Q: Which surface of the target does this nanobody cover? The target is an antibiotic biosynthesis monooxygenase from Leifsonia sp. LS1, possibly just one domain of it.

Target sequence: MTMSTTLIATFTARAGEGATVARLIATYADVVRSEPGNERFEPFTDAEDDHRFVVVESYRDDDAFAAHLEARANADFNTELLHHIVEPASVLQFLHPAGA

Starting nanobody: QVQLQESGGGLVQPGGSLRLSCAASGLINTIIYMGWFRQAPGKEREFVAMILVGIGKTDYADSVKGRFTISRDNGKNTVYLQMDSLKPEDTAVYYCAALFPGSPAPRSPEEYASWGQGTQVTVSS

Predicted starting complex, target first:
């Protein structure tokens, strides 16, 4: 029996780079959704700030999430992303179902 | 900026045990792995164990499997390395390290940007 790994990833585009980050994450999202263990990968921006990104992610289990982290596409995306965001890396928050 | 502080090293006889601690502070929400590496005199720093932050998945070097256990204190951002059945070959400076997202090789010390000062472990009769 396996438990899905659910998290949100947040990052903030540098001033004037919102469209660039949006393109990067949209292209990457197609790749992530093709991973065998990915269940959800949905990018959003804050309703009041289109430079603040939130990505909702879910993976079949912890092994699927670890495989995602070690994928070349993940490394390539993060290497490029860091040039366009204010944080030193994506900020992650792991989640459990409420009441679980 | 992430700061890491190790403790718990010392001198122990073969077959003995030690428990290392590593406390993380600063921008800790950007850390995806925390791990332990070690460096014996004249050798390169080598992977010992790591834990995936937030979910608790662990990984170990073959040389320490079954003898060492990595764990994390949820909510305190402290990682422990329980070292049992110690051998003279385990003598080294042990370093705590933290990895940010985007690394394809989390066992490779070259991928880690944040390191502790190191703590000496000596296994000698």
């Amino acid at each position: 029996m396996t438990m899905s790994t659910t998290l949100i990833a947040t990052f903030t585009a540098r001033a004037g780079e919102g469209a660039t980050v949006a393109r990067l994450i949209a292209t990457y999202a197609d790749v992530v959704r093709s991973e065998p263990g990915n269940e959800r990968f949905e990018p959003f921006t804050d309703a009041e700030d289109d430079h603040r990104f939130v990505v909702v992610e879910s993976y079949r289990d912890d092994d699927a999430f670890a495989a995602h982290l070690e994928a070349r596409a993940n490394a390539d995306f993060n290497t490029e992303l860091l040039h366009h965001i204010v944080e030193p890396a994506s900020v992650l928050q792991f989640l459990h179902p409420a009441g679980a | 900026q992430v700061q890491l502080q190790e403790s718990g090293g010392g001198l122990v006889q073969p077959g003995g045990s030690l428990r290392l601690s590593c406390a993380a502070s600063g921008l800790i929400n950007t850390i995806i792995y925390m791990g332990w590496f070690r460096q014996a005199p004249g050798k390169e720093r080598e992977f010992v164990a790591m834990i995936l932050v937030g979910i608790g998945k662990t990984d170990y070097a073959d040389s320490v499997k079954g003898r060492f256990t990595i764990s994390r204190d949820n909510g305190k951002n402290t990682v422990y390395l329980q070292m049992d059945s110690l051998k003279p070959e385990d003598t080294a400076v042990y370093y705590c390290a933290a990895l940010f997202p985007g690394s394809p090789a989390p066992r490779s010390p070259e991928e880690y940007a944040s390191w502790g000062q190191g703590t000496q472990v000596t296994v000698s009769s």

A: It covers a helical stretch carrying the target's D62, D63, F65, L69 and E70, along with a neighbouring loop and the strand bearing L92 and F94. Numbering is sequential along each chain, not an antibody scheme. Every structure and binding outcome here is computed, and none is measured. Each mutant is compared with the incumbent, the best design so far.

Q: Is predicted binding lost with P101->L in the binder's CDR3?

A: No, it's gained, and this mutant becomes the incumbent. The proline lies against target L92, whereas leucine reaches target N78 and L82. Binder S103 gains a backbone hydrogen bond to target L69, though binder I32 loses target F65 and F94, and binder Y33 eases off L69. The longer, more flexible hydrophobic residue probably lets CDR3 settle against the helices.

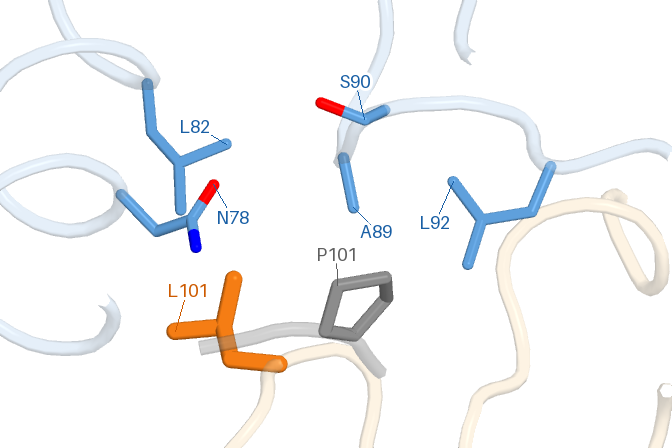
P101->L with target N78, L82 and L92; in the close-ups, the old side chain is gray, the new one orange and the target's residues blue. Only one of the repeated predictions is pictured each time, with dashes for its possible hydrogen bonds; the text follows the consensus of the predictions, so the two can differ.

Q: Does S103->A in CDR3 make the nanobody a weaker predicted binder?

A: Yes, weaker. Alanine keeps the backbone hydrogen bond to target L69, and binder Y33 even regains its contact with that leucine. The contacts don't explain the decline, though serine's hydroxyl may help shape the loop.

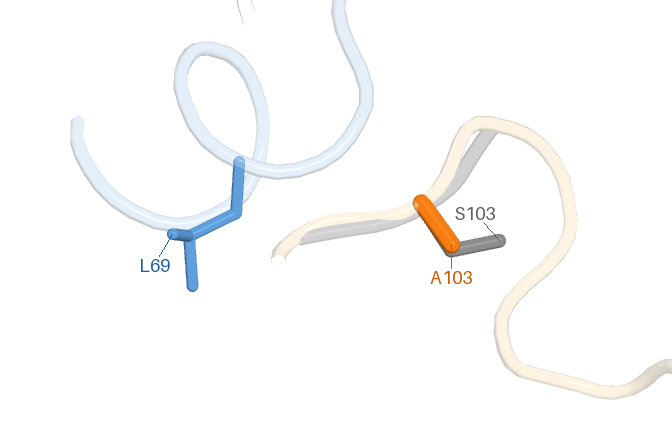
S103->A beside target L69.

Q: Tag the predicted outcome of S103->E as better, worse or a tie.

A: Worse. The backbone bond to target L69 again survives. Binder I55 picks up target F65, and P104 replaces P106 as the binder's contact with target E70. With both alanine and glutamate falling short, this position seems to suit a small polar side chain.

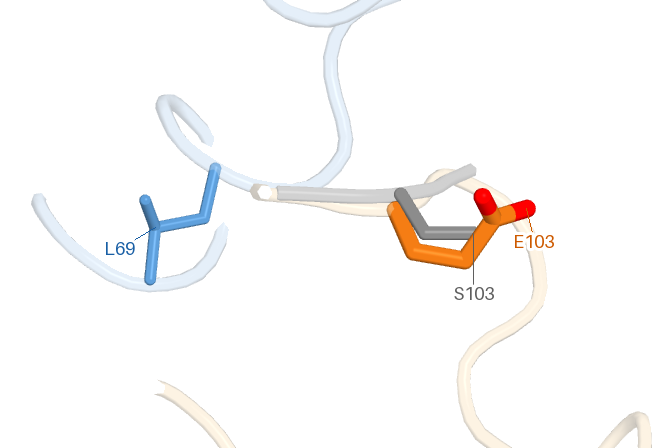
S103->E beside target L69.

Q: Is the target expected to be bound less tightly after Y33->N in CDR1?

A: Yes, less tightly. Tyrosine only grazes target L69 and E70, but the shorter asparagine has no lasting contact at all. Even that light touch appears to be useful.

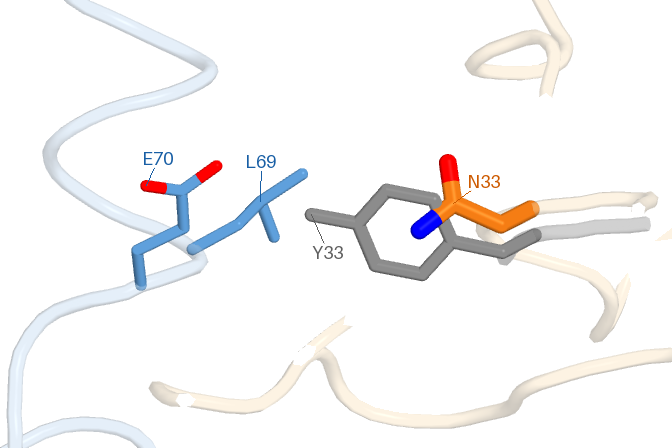
Y33->N near target L69 and E70.

Q: Is modelled binding lost with Y33->K?

A: Yes, binding declines. Lysine trades tyrosine's glancing contacts for a salt bridge with target E70. An exposed charge pair competes with water, and it may not make up for losing a rigid ring with a polar tip.

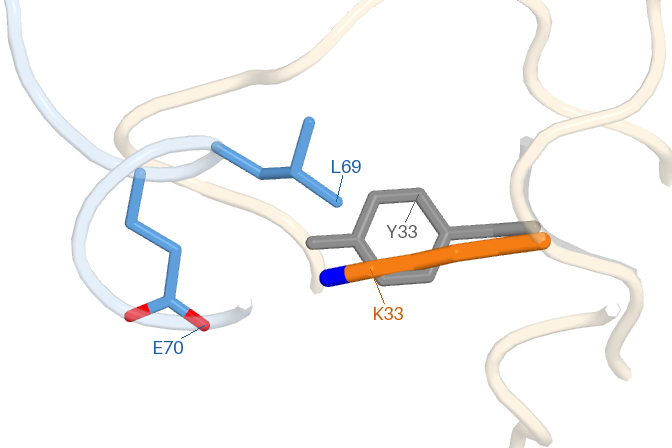
Y33->K with target L69 and E70.

Q: Do I55->G and G56->S, made together in CDR2, give a weaker predicted binder?

A: No, a stronger one, and both mutations pass into the new incumbent. Isoleucine at 55 rests on target D62 and F94, while glycine only brushes D62. Position 56 goes from no stable contact to a hydrogen bond between its backbone and D62. Binder N29 bonds backbone to backbone with target L92, and binder T30 meets target V91. Binder L52 shifts from target A66 and L69 to D62, and binder I32 leaves target L92. The loop seems to reseat around D62, but neither mutation can be credited alone.

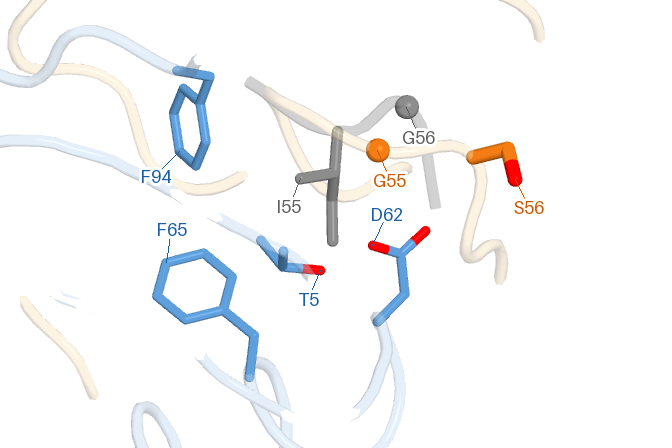
I55->G and G56->S with target D62, F65 and F94.

Q: Better, worse or a tie: what is the prediction for P106->K in CDR3?

A: Much worse. Lysine keeps proline's contact with target E70 and adds a salt bridge to it, while binder Y33 leans onto target L69. The contacts alone would suggest a gain, so the cost may lie in losing proline's restraint on the loop.

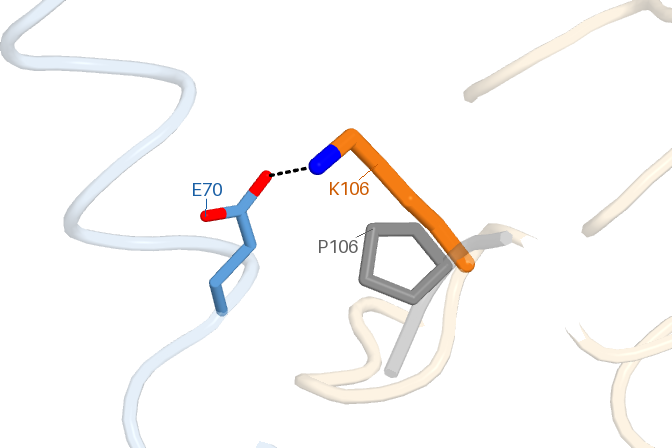
P106->K with target E70.

Q: Will the target be held less tightly, in the model, after L101->S in CDR3?

A: Yes, less tightly. Serine still touches target N78 but loses leucine's contact with target L82. Since leucine outperforms both proline and serine, hydrophobic reach toward L82 is probably what counts.

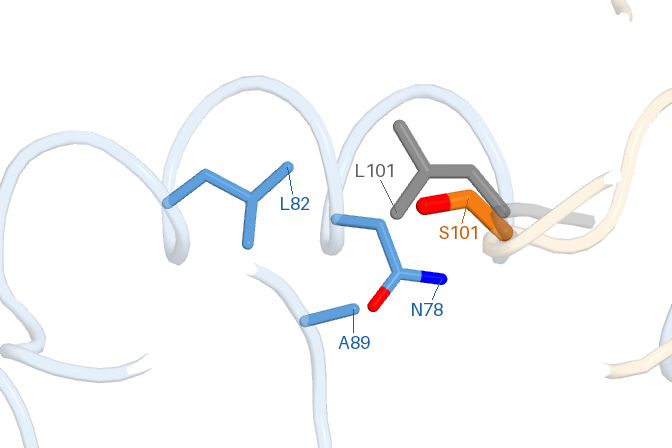
L101->S with target N78, L82 and A89.

Q: Is computed binding lost with G102->D in CDR3?

A: Yes, it declines sharply. Glycine skims target L69, N74, A75 and N78. Aspartate presses on N78 and binder Y33 gains target L69, but binder L101 loses target L82 and binder T30 loses target V91. There is likely too little room for a charged side chain, so neighbouring contacts give way.

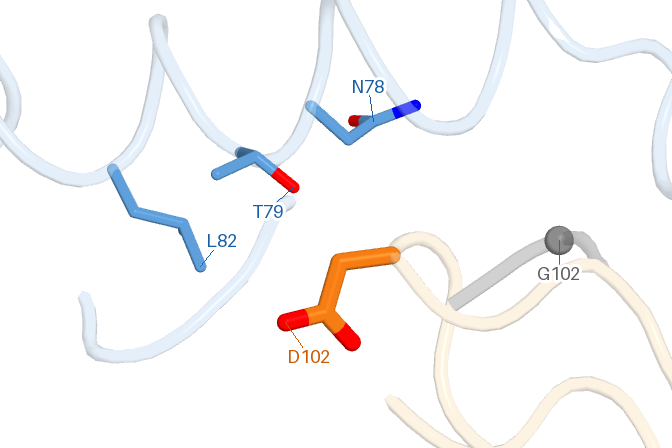
G102->D with target N78, T79 and L82, the old binder laid onto the new pose.

Q: Does K57->R in CDR2 weaken predicted binding?

A: No, binding is essentially unchanged, and the incumbent keeps lysine. Arginine preserves the salt bridge to target D63 and the contact with target A66, though not the one with D62. Either positive residue seems to suit this acidic patch.

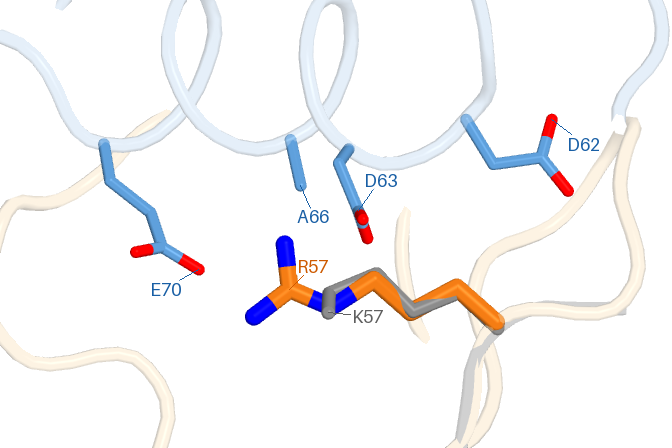
K57->R with target D62, D63, A66 and E70.

Q: How would you tag the prediction for P106->T in CDR3: better, worse or a tie?

A: Worse, by a wide margin. Threonine gives up proline's contact with target E70 and finds no other partner. Binder Y33 gains target L69 and binder S56 adds a hydrogen bond to target D62, without rescuing it. Lysine keeps E70 and threonine loses it, yet both fare badly, which points to the proline ring itself.

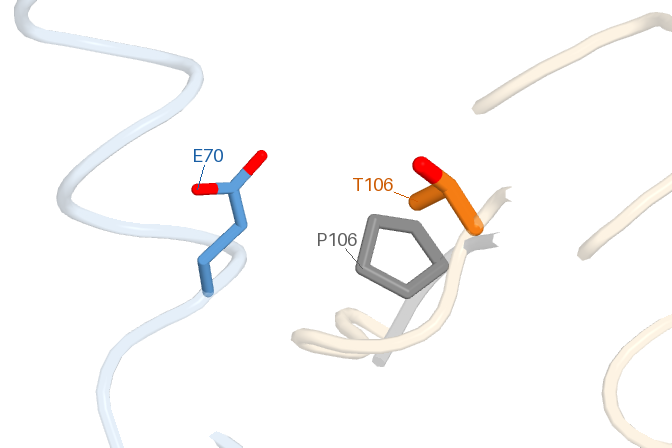
P106->T near target E70.

Q: Is a looser hold on the target predicted after Y33->F in CDR1?

A: Yes, a far looser one. Tyrosine lightly touches target A66, L69 and E70, whereas phenylalanine sits more firmly on L69 alone. Only the hydroxyl is removed, so it probably matters, perhaps as a partner for E70. The asparagine and lysine results suggest that polarity without the ring is not enough either.

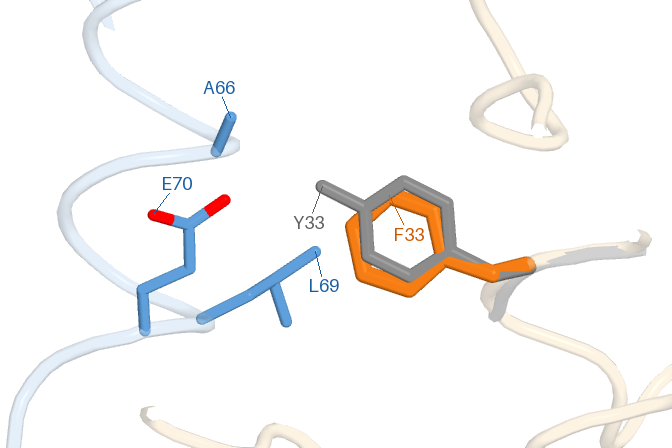
Y33->F with target A66, L69 and E70.

Q: Is predicted binding lost with V53->Y in CDR2?

A: No, it's roughly preserved, and the incumbent stays. Valine is at the edge of contact with target F65 and F94, and tyrosine makes no persistent contact. Binder L101 also loses target N78. The ring seems to be accommodated without contributing.

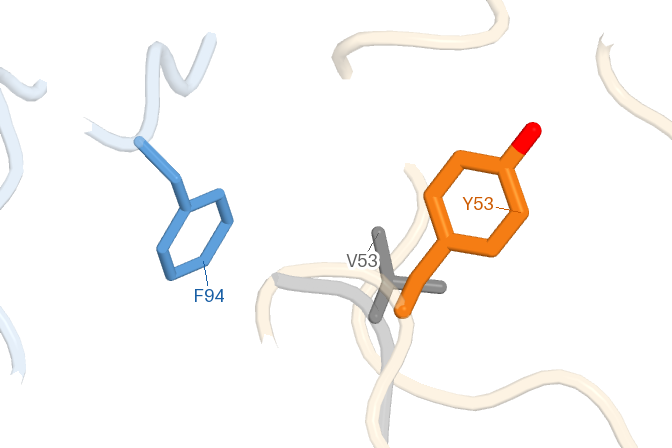
V53->Y near target F94.

Q: Does G54->Y in CDR2 make a weaker binder in the model?

A: Yes, weaker. Glycine just brushes target D62 and F94, while tyrosine spreads over target T5, F94 and H96. Meanwhile binder L52 and K57 both lose D62. The new ring may pull CDR2 away from the helix, costing more than it adds.

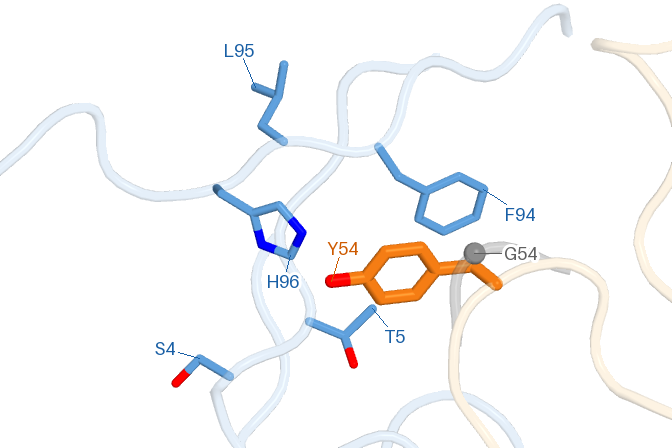
G54->Y with target T5, F94 and H96.

Q: Tag the computed outcome of I32->M in CDR1: better, worse or a tie.

A: Far worse. Methionine keeps isoleucine's contact with target L69 and extends to L92, and binder Y33 gains L69 too. The contacts don't account for the drop. Possibly the stiffer, branched isoleucine supports the loops better than a flexible chain does.

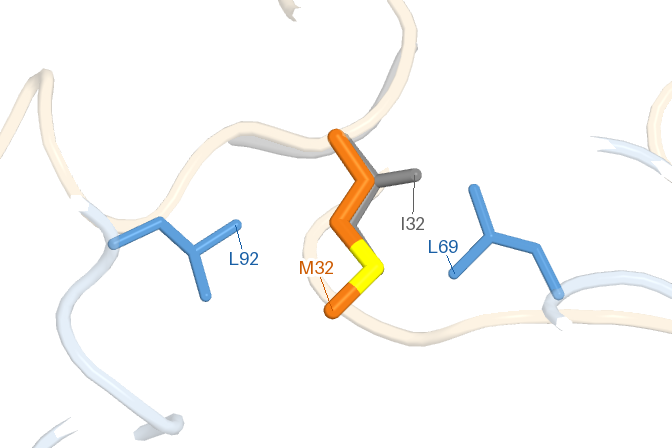
I32->M with target L69 and L92.

Q: Is the target predicted to be bound less tightly after V53->A in CDR2?

A: No, more tightly, and this mutant becomes the incumbent. Where valine only skirts target F65 and F94, alanine nestles against F94, although binder L101 loses target N78. A methyl group may let the loop approach more closely. Tyrosine ties with valine here, so bulk is not simply penalized; alanine seems to offer a particular fit.

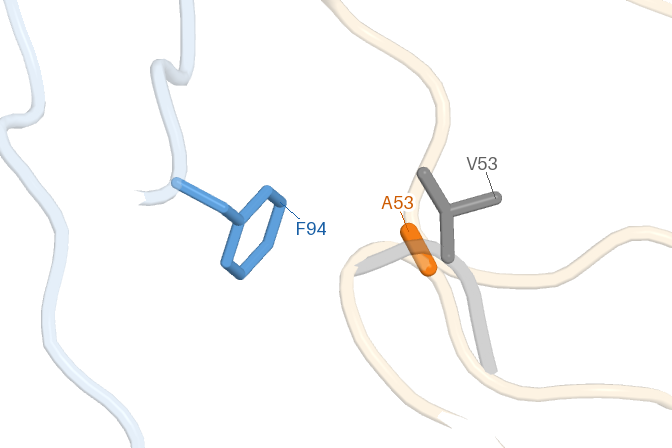
V53->A with target F94.

Q: Which design is best overall?

A: That last incumbent, which carries V53->A, I55->G, G56->S and P101->L. Its predicted binding is far better than the starting design's, and its interface is modelled with confidence.

Final nanobody: QVQLQESGGGLVQPGGSLRLSCAASGLINTIIYMGWFRQAPGKEREFVAMILAGGSKTDYADSVKGRFTISRDNGKNTVYLQMDSLKPEDTAVYYCAALFLGSPAPRSPEEYASWGQGTQVTVSS

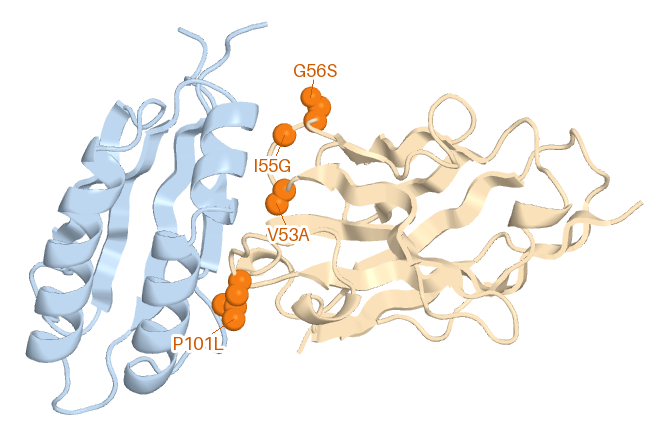
The final complex, with the target pale blue, the binder pale orange and the side chains that differ from the start as orange spheres.

Q: What does this target want from a binder?

A: In CDR3, the predictions favor a hydrophobic leucine at 101 reaching target L82, glycine at 102, serine at 103 with its backbone bonded to target L69, and proline at 106 against target E70.

In CDR1, they favor branched isoleucine at 32 on target L69 and tyrosine at 33, which hydrogen-bonds to target E70 in the final model. Binder L27, N29 and T30 hold the target's loop and strand from P88 to L92, though no mutant tests them.

In CDR2, they favor small residues: alanine at 53 against target F94, glycine at 54, and the glycine and serine pair at 55 and 56 beside target D62. Binder L52 covers target F65, and a positive lysine or arginine at 57 pairs with target D63.

They argue against replacing the glycines at 54 and 102 with bulk or charge, removing the hydroxyl at 33 or 103, and giving up tyrosine 33 or proline 106 for a salt bridge to target E70. On this surface, an added contact often comes with weaker predicted binding, plausibly because the shape of the loops matters more.